# Side-chain swaps in a minibinder against a GerMN domain-containing protein

The target was a GerMN domain-containing protein from Leptolyngbyales.

Target sequence: MFNLRNSLFSCLAIATLAGISLSDSRPTNANPVGNVAQASTVAATTSTKPVKVFFPTSRSQQDFSYVAPVVRRTQTQGVAQFAIEQLVAGPTSQERQQGFRAPINFQGSSNCGRDFKLAVSTGVAKLQFCKQVVSGGIGDDARIKSSISATLKQFPSISSVVLLDRNGNCLNDQSGENRCLR

Starting binder: PIPPSIRRMMERVYRRYRREYRRTRNRRLRRIYFRLLLQKLRRQFRQRGVPPRQYRRYYRYLRDRYGR

Predicted starting complex, target first:
């Protein structure tokens, strides 16, 4: 895994160590049938999309809104879903050595069979967690929100974010009135 | 005479500040968390139409009942 992202902004985004070794062996479809599987094998990296995932760092201990991106690559079209999956997965061990920290830590079981549900409609990303999100308090609340907001708002189709806990209430709601739901 | 909904909101925000306060002995971080607490309370007070002249009385209530 290559972790010199500053030097990788141009070409090194294709860093060979960041990729999975090659589990996507060829599609099995025959070429003459016109299946695009052959095109996939010829351009193995052309369908990957870089996605930023914004993690808190050591600086975020004092600057609660500060988050910094790492780049993860995906072949899926669901880039927002992928980005949140990567945020939940957290930094790699090498990214942790660089000071990146996981903002989202779960406790207990899921009430929906997965970690979260994400829906994007009319510029609004609604993210509902299906597990309890651990927070150490007012500072962690801010870091969790900043990480998720920056990660989702990188996409032009998302202008605002609604964050919900497993019960459908605003995540870490300090108002007691669910003002994030309007 | 603090309205119950405002009292419950203040207690909720204060508890989240107290959790961070208790997780560190670093005095600079404790001050930063305290500033964040005040920022959050002022925003909540403004959203609820609390007159600014009441803020100090409400802060004192929290300190006397729950804090240092």
């Amino acid at each position: 895994m290559f972790n010199l992202r500053n030097s990788l902004f141009s070409c090194l985004a294709i860093a060979t160590l960041a990729g999975i070794s090659l589990s996507d062996s060829r599609p099995t479809n025959a070429n003459p049938v016109g299946n695009v599987a052959q095109a996939s094998t010829v351009a193995a990296t052309t369908s990957t999309k870089p996605v930023k995932v914004f993690f808190p760092t050591s600086r975020s201990q004092q600057d609660f809104s500060y988050v910094a991106p790492v780049v993860r690559r995906t072949q899926t079209q669901g880039v927002a879903q992928f980005a949140i999956e990567q945020l939940v997965a957290g930094p790699t061990s090498q990214e942790r050595q660089q000071g990146f920290r996981a903002p989202i830590n779960f406790q207990g079981s899921s009430n929906c069979g997965r970690d979260f549900k994400l829906a994007v409609s009319t510029g609004v990303a609604k993210l509902q967690f299906c597990k309890q999100v651990v927070s150490g308090g007012i500072g962690d609340d801010a870091r969790i929100k900043s990480s998720i907001s920056a990660t989702l708002k990188q996409f032009p189709s998302i202008s605002s974010v609604v964050l919900l806990d497993r019960n459908g209430n605003c995540l870490n709601d300090q108002s007691g009135e669910n003002r994030c739901l309007r | 005479p603090i309205p119950p909904s405002i009292r419950r909101m203040m207690e909720r925000v204060y508890r989240r500040y107290r959790r961070e306060y208790r997780r560190t002995r670093n005095r600079r971080l404790r001050r930063i968390y305290f500033r964040l607490l005040l920022q959050k309370l002022r925003r909540q007070f403004r959203q609820r139409g609390v007159p600014p002249r009441q803020y100090r009385r409400y802060y004192r209530y929290l300190r006397d009942r729950y804090g240092r």

All structures and binding outcomes here were computed, and none was tested experimentally.

## Around target Gln62, Phe64 and Ile138

In round 1, swapping binder arginine 28 to threonine gave a much weaker predicted interface. Arg28, in the second helix, had hydrogen-bonded to target Gln62. Threonine was probably too short to reach that partner, although the variant could not be placed reliably on the target. The starting design remained the running best.

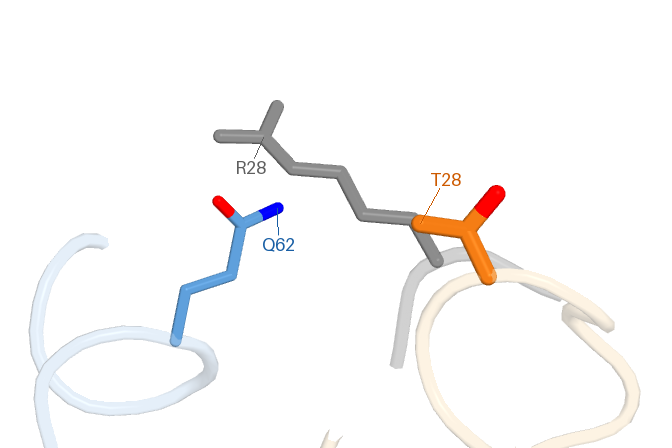
Arginine 28 to threonine near target Gln62, overlaid on the earlier pose, with the old side chain gray, the new one orange and target residues blue. In every panel, a dashed line is a polar contact in that particular model; the discussion ignores those that don't recur across predictions.

Round 2 paired arginine 16 to tyrosine with tyrosine 33 to isoleucine, yielding a binder predicted to grip far less firmly. Arg16, in the first helix, had formed a salt bridge with target Asp141, hydrogen-bonded to Ser135 and lain against Gly137 and Ile138. Binder Tyr33 had rested on target Phe64. No dependable pose emerged, and losing either the charge or the aromatic pairing could have been responsible.

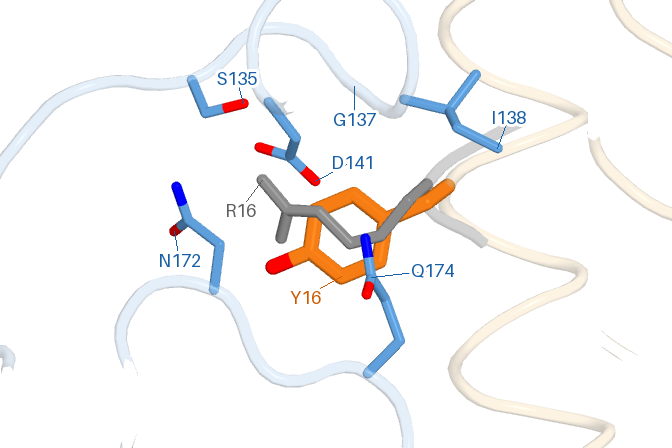
Arginine 16 to tyrosine, with target Ser135, Gly137, Ile138 and Asp141.

In round 3, the predicted affinity conferred by tyrosine 17 to tryptophan and glutamine 44 to histidine trailed far behind that of the running best. Binder Tyr17 had leaned on target Ile138, while Gln44 only grazed target Gln174 and Ser175. The larger indole may have crowded Ile138, but the binding mode was uncertain and histidine could also have contributed.

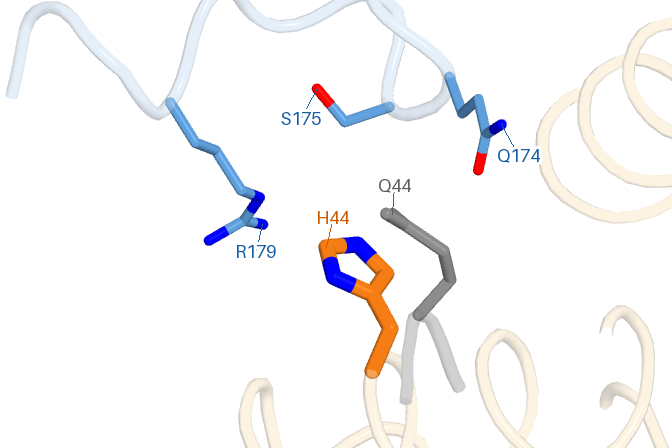
Glutamine 44 to histidine, overlaid on the earlier pose near target Gln174, Ser175 and Arg179.

For round 4, tyrosine 17 to methionine with leucine 36 to valine, much weaker binding was computed. Both original residues had touched target Ile138, and Leu36 also reached target Phe64. Removing a ring and shortening the leucine plausibly thinned this hydrophobic cluster, though no trustworthy complex was available to show it.

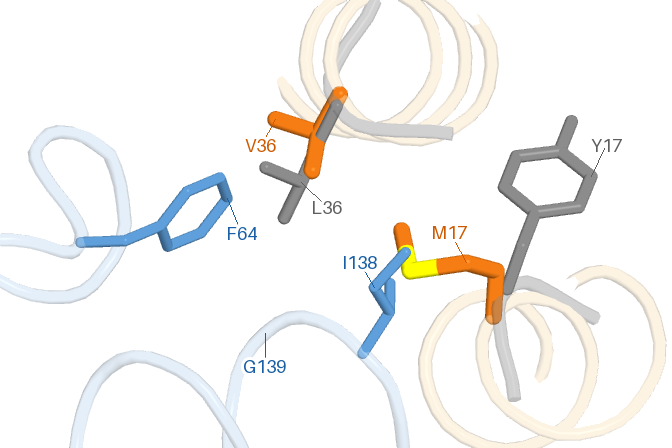
Leucine 36 to valine and tyrosine 17 to methionine, overlaid on the earlier pose near target Phe64 and Ile138.

In the round 5 variant, glutamate 20 to glutamine plus leucine 29 to isoleucine, the predicted hold on the target was far weaker. Binder Glu20 had lain along target Gly136 to Gly139, hydrogen-bonded to the backbone of Gly139 and Asp140, and formed a salt bridge with Arg143. Binder Leu29 had only brushed target Gln61 and Gln62. The variant found no clear pose. Neutralizing Glu20 seemed the likelier cause, even though its charge had sat close to the acidic Asp140.

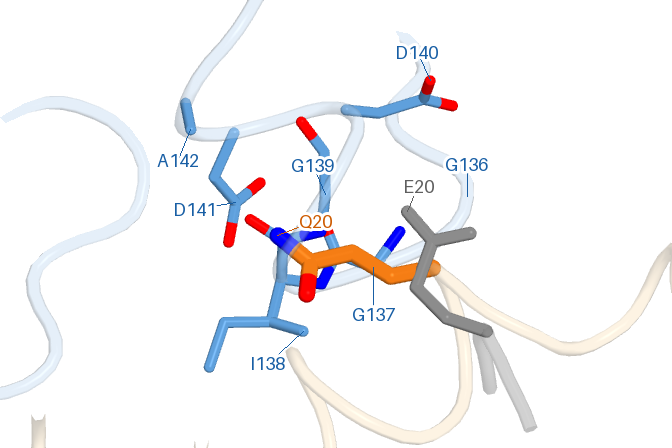
Glutamate 20 to glutamine, overlaid on the earlier pose beside target Gly136 to Ala142.

## Around target Glu177 and the glycine-rich stretch

Under the round 6 swap, arginine 48 to tyrosine, the modelled interface became much weaker. Arg48, in the binder's second helix, had formed a salt bridge with target Glu177 while lying near the like-charged Arg179. Tyrosine gave up that bridge and introduced a rigid ring that may have fitted poorly, but its placement remained unresolved.

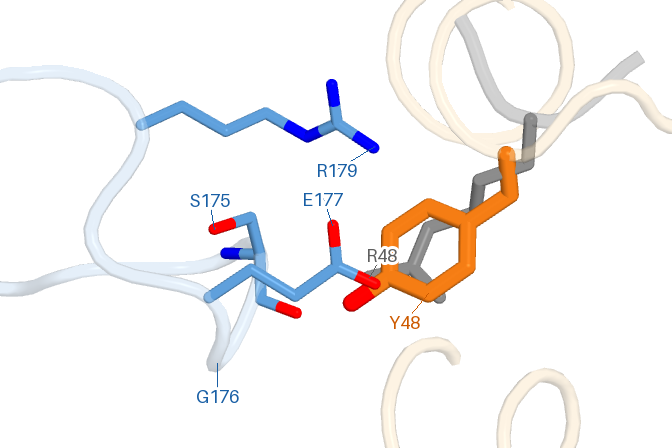
Arginine 48 to tyrosine, overlaid on the earlier pose near target Ser175, Glu177 and Arg179.

Round 7 combined tyrosine 17 to glutamate with glutamine 44 to isoleucine, and the resulting binder was expected to grip far less firmly. Glutamate replaced the ring against target Ile138 with a charge, while isoleucine removed a polar group near target Gln174 and Ser175. Either mismatch could have explained the lack of a convincing complex.

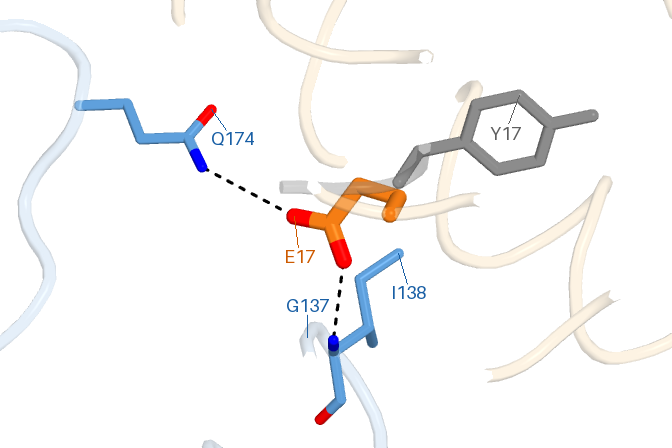
Tyrosine 17 to glutamate, with target Gly137, Ile138 and Gln174.

In round 8, the predicted affinity conferred by arginine 48 to methionine exceeded that of the running best. Met48 settled against target Ser175, giving up the bridge to Glu177 but also the repulsion from Arg179. Elsewhere, binder Met9 met target Gln174, and binder Lys40 gained hydrogen bonds to Gln174 and the Asn172 backbone. Some first-helix contacts lapsed, including the bond from Arg12 to the target's Ser175 backbone.

Tyrosine had also removed the charge, so the benefit probably depended on methionine's slim, flexible shape. This variant became the running best.

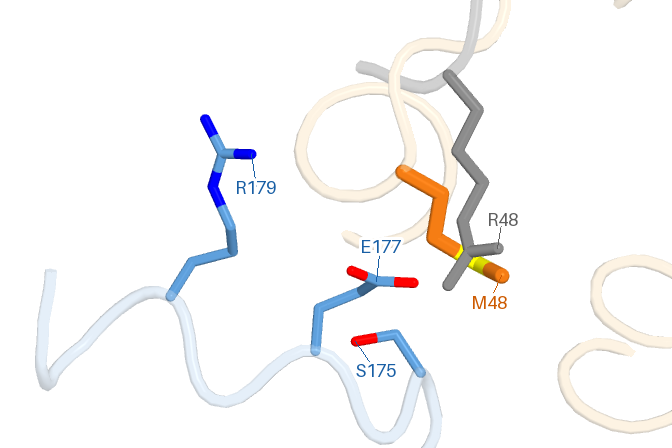
Arginine 48 to methionine, with target Ser175, Glu177 and Arg179.

Round 9 changed arginine 23 to tryptophan, for which much weaker binding was computed, with no reliable pose. Binder Arg23 had formed a salt bridge with target Asp140 in the starting design, but in the running best it merely skimmed Gly136. So slight a contact did not explain so large a loss.

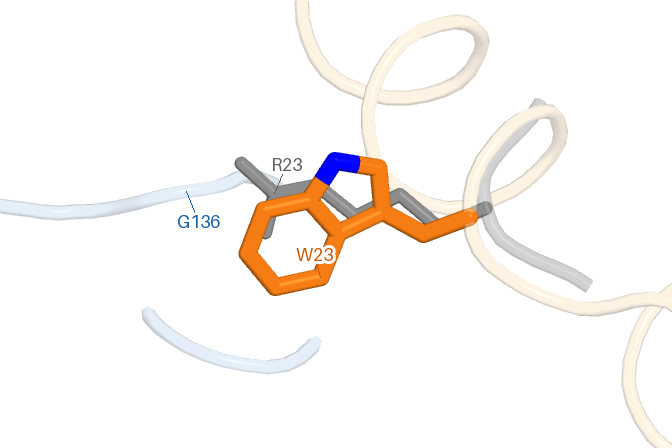
Arginine 23 to tryptophan, with target Gly136.

With arginine 28 to isoleucine and leucine 37 to aspartate in round 10, the binder's predicted hold was far weaker. Isoleucine could not reproduce the hydrogen bond to target Gln62, and aspartate put a charge where leucine had lightly touched target Ile138. The pose was indeterminate. The result echoed round 1, although aspartate, a poor helix former, may have shared the blame.

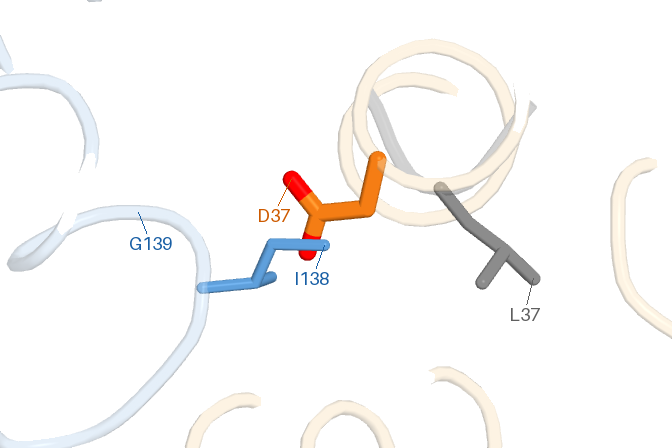
Leucine 37 to aspartate, overlaid on the earlier pose near target Ile138 and Gly139.

## Around target Gln174 and the neighbouring surface

Under the round 11 swap, arginine 12 to tryptophan, the predicted interface weakened sharply. Binder Arg12 had lain against target Gln174 and hydrogen-bonded to its backbone. Trp12 contacted both Asn172 and Gln174, but binder Lys40 lost its hydrogen bonds to those residues, and binder Gln44 lost its bond to the Gln174 backbone. The bulky ring appeared to disturb the second helix's polar attachment to this loop.

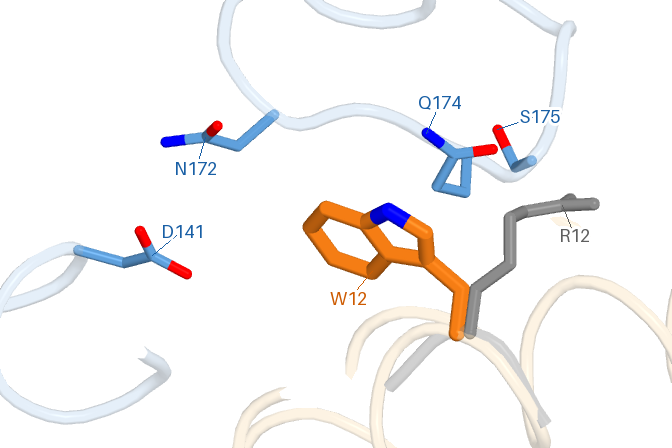
Arginine 12 to tryptophan, with target Asp141, Asn172, Gln174 and Ser175.

Round 12 joined arginine 12 to methionine with arginine 43 to aspartate, yielding a binder predicted to grip more firmly than the running best. Met12 stayed against target Gln174 without arginine's hydrogen bond, and the disruption seen with tryptophan did not recur. Binder position 43 had no lasting target contact before or after. A slimmer residue at 12 or the binder's reduced positive charge might have helped, but the effects could not be separated. Both swaps were carried forward.

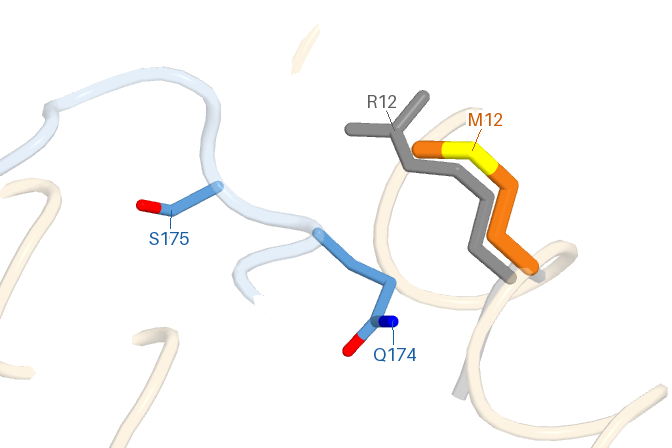
Arginine 12 to methionine, with target Gln174 and Ser175.

In round 13, the predicted affinity conferred by leucine 29 to valine and leucine 37 to methionine roughly equalled that of the running best. Val29 rested on target Gln62 as leucine had, and position 37 still scarcely reached target Ile138. Binder Arg16 gained packing against target Gly137 and Ile138, while Tyr17 and Glu20 lost some contact with the same stretch. These peripheral sites seemed to tolerate conservative changes, and neither swap was kept.

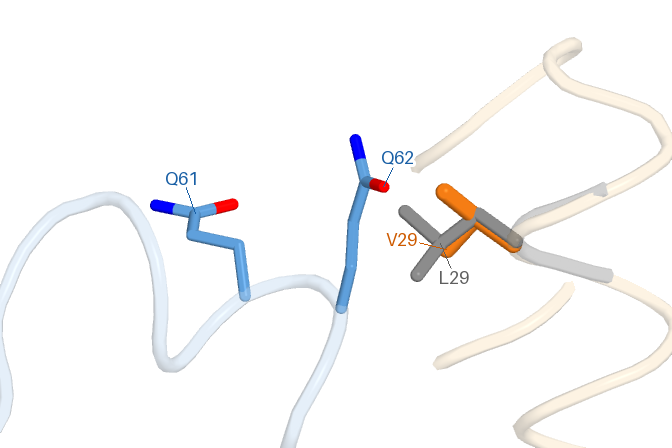
Leucine 29 to valine near target Gln61 and Gln62, with the old binder overlaid on the new pose.

For round 14, valine 13 to glutamate, the calculations gave much weaker binding and no credible pose. Val13, in the binder's first helix, had sat against target Gln174. A longer, charged side chain was probably hard to accommodate there, since burying a carboxylate means stripping away its water.

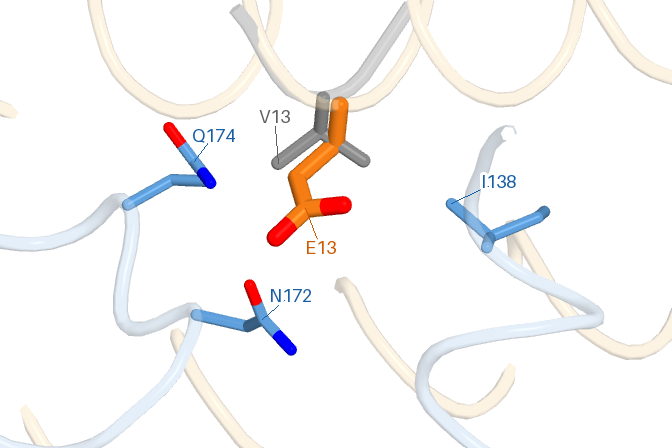
Valine 13 to glutamate, with target Ile138, Asn172 and Gln174.

In the round 15 variant, serine 5 to arginine plus lysine 40 to isoleucine, the modelled hold was weaker. Arg5 formed a salt bridge with target Glu177, where serine had made no stable contact. Ile40 still touched target Ile138 but could not supply lysine's hydrogen bonds to Asn172 and Gln174. Binder Arg16 and Glu20 also lost their bonds to the Ile138 backbone. The new bridge apparently did not offset these losses.

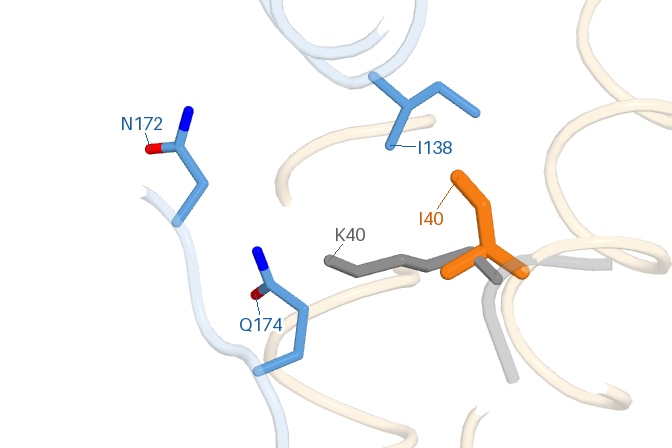
Lysine 40 to isoleucine, with target Ile138, Asn172 and Gln174.

Under the round 16 swaps, glutamate 20 to glutamine and lysine 40 to isoleucine, the predicted interface became much weaker. The pair removed the charge facing target Arg143 and the amine bonded to target Asn172 and Gln174, leaving no well-defined complex. Both variants containing Gln20 had now fared very poorly, which implicated that swap without isolating it.

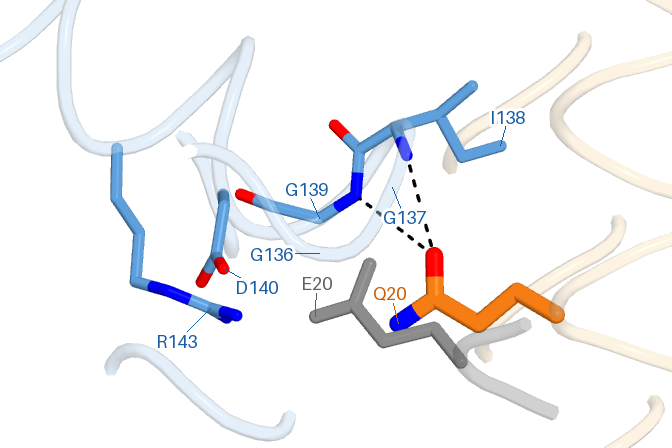
Glutamate 20 to glutamine, with target Gly136 to Asp140 and Arg143.

Round 17 paired tyrosine 17 to phenylalanine with glutamine 47 to alanine, giving a binder predicted to grip more firmly. Phe17 kept an aromatic ring on target Ile138. Ala47 still touched target Arg179, although a backbone hydrogen bond to it disappeared. Binder Arg16 gained packing against target Gly137 and Ile138 but lost its bond to Ser135, and binder Lys40 no longer touched Ile138. Dropping the hydroxyl may have suited the hydrophobic site, or alanine may have steadied the helix. Both swaps were retained.

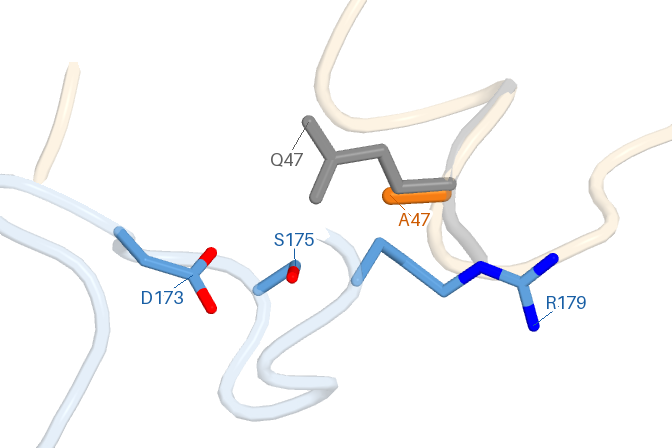
Glutamine 47 to alanine, with target Asp173, Ser175 and Arg179.

## The resulting interface

The best design overall came from round 17 and carried Met12, Phe17, Asp43, Ala47 and Met48. Its interface was modelled with confidence, and its predicted binding far surpassed that of the starting design.

Final binder: PIPPSIRRMMEMVYRRFRREYRRTRNRRLRRIYFRLLLQKLRDQFRAMGVPPRQYRRYYRYLRDRYGR

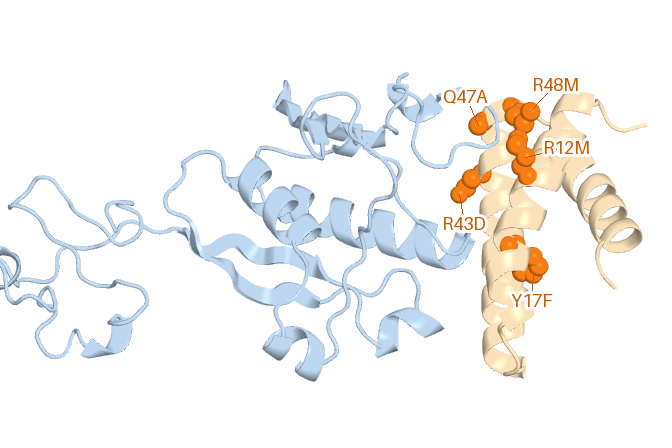
The whole final complex, with the target pale blue, the binder pale orange and side chains differing from the start shown as orange spheres.

## What the predictions favored

Around target Phe64 and Ile138, the predictions favored a hydrophobic cluster of binder Phe17, Ile32, Tyr33 and Leu36. Beside it, binder Arg16 and Glu20 paired with target Asp141 and Arg143, and Glu20 also bonded to the backbone from Ile138 to Asp140. Arginine was preferred at binder position 28, near target Gln62.

Along the target loop containing Gln174 and Ser175, they favored slim, nonpolar side chains: binder Met9, Met12, Val13 and Met48, with Ala47 against the nearby Arg179. Binder Lys40 and Gln44 supplied the hydrogen bonds to this loop.

Single swaps argued against tryptophan at binder positions 12 and 23, glutamate at 13, threonine at 28 and tyrosine at 48. Paired swaps suggested, less directly, keeping a six-membered aromatic ring at 17 and the charged side chains at 16, 20 and 40.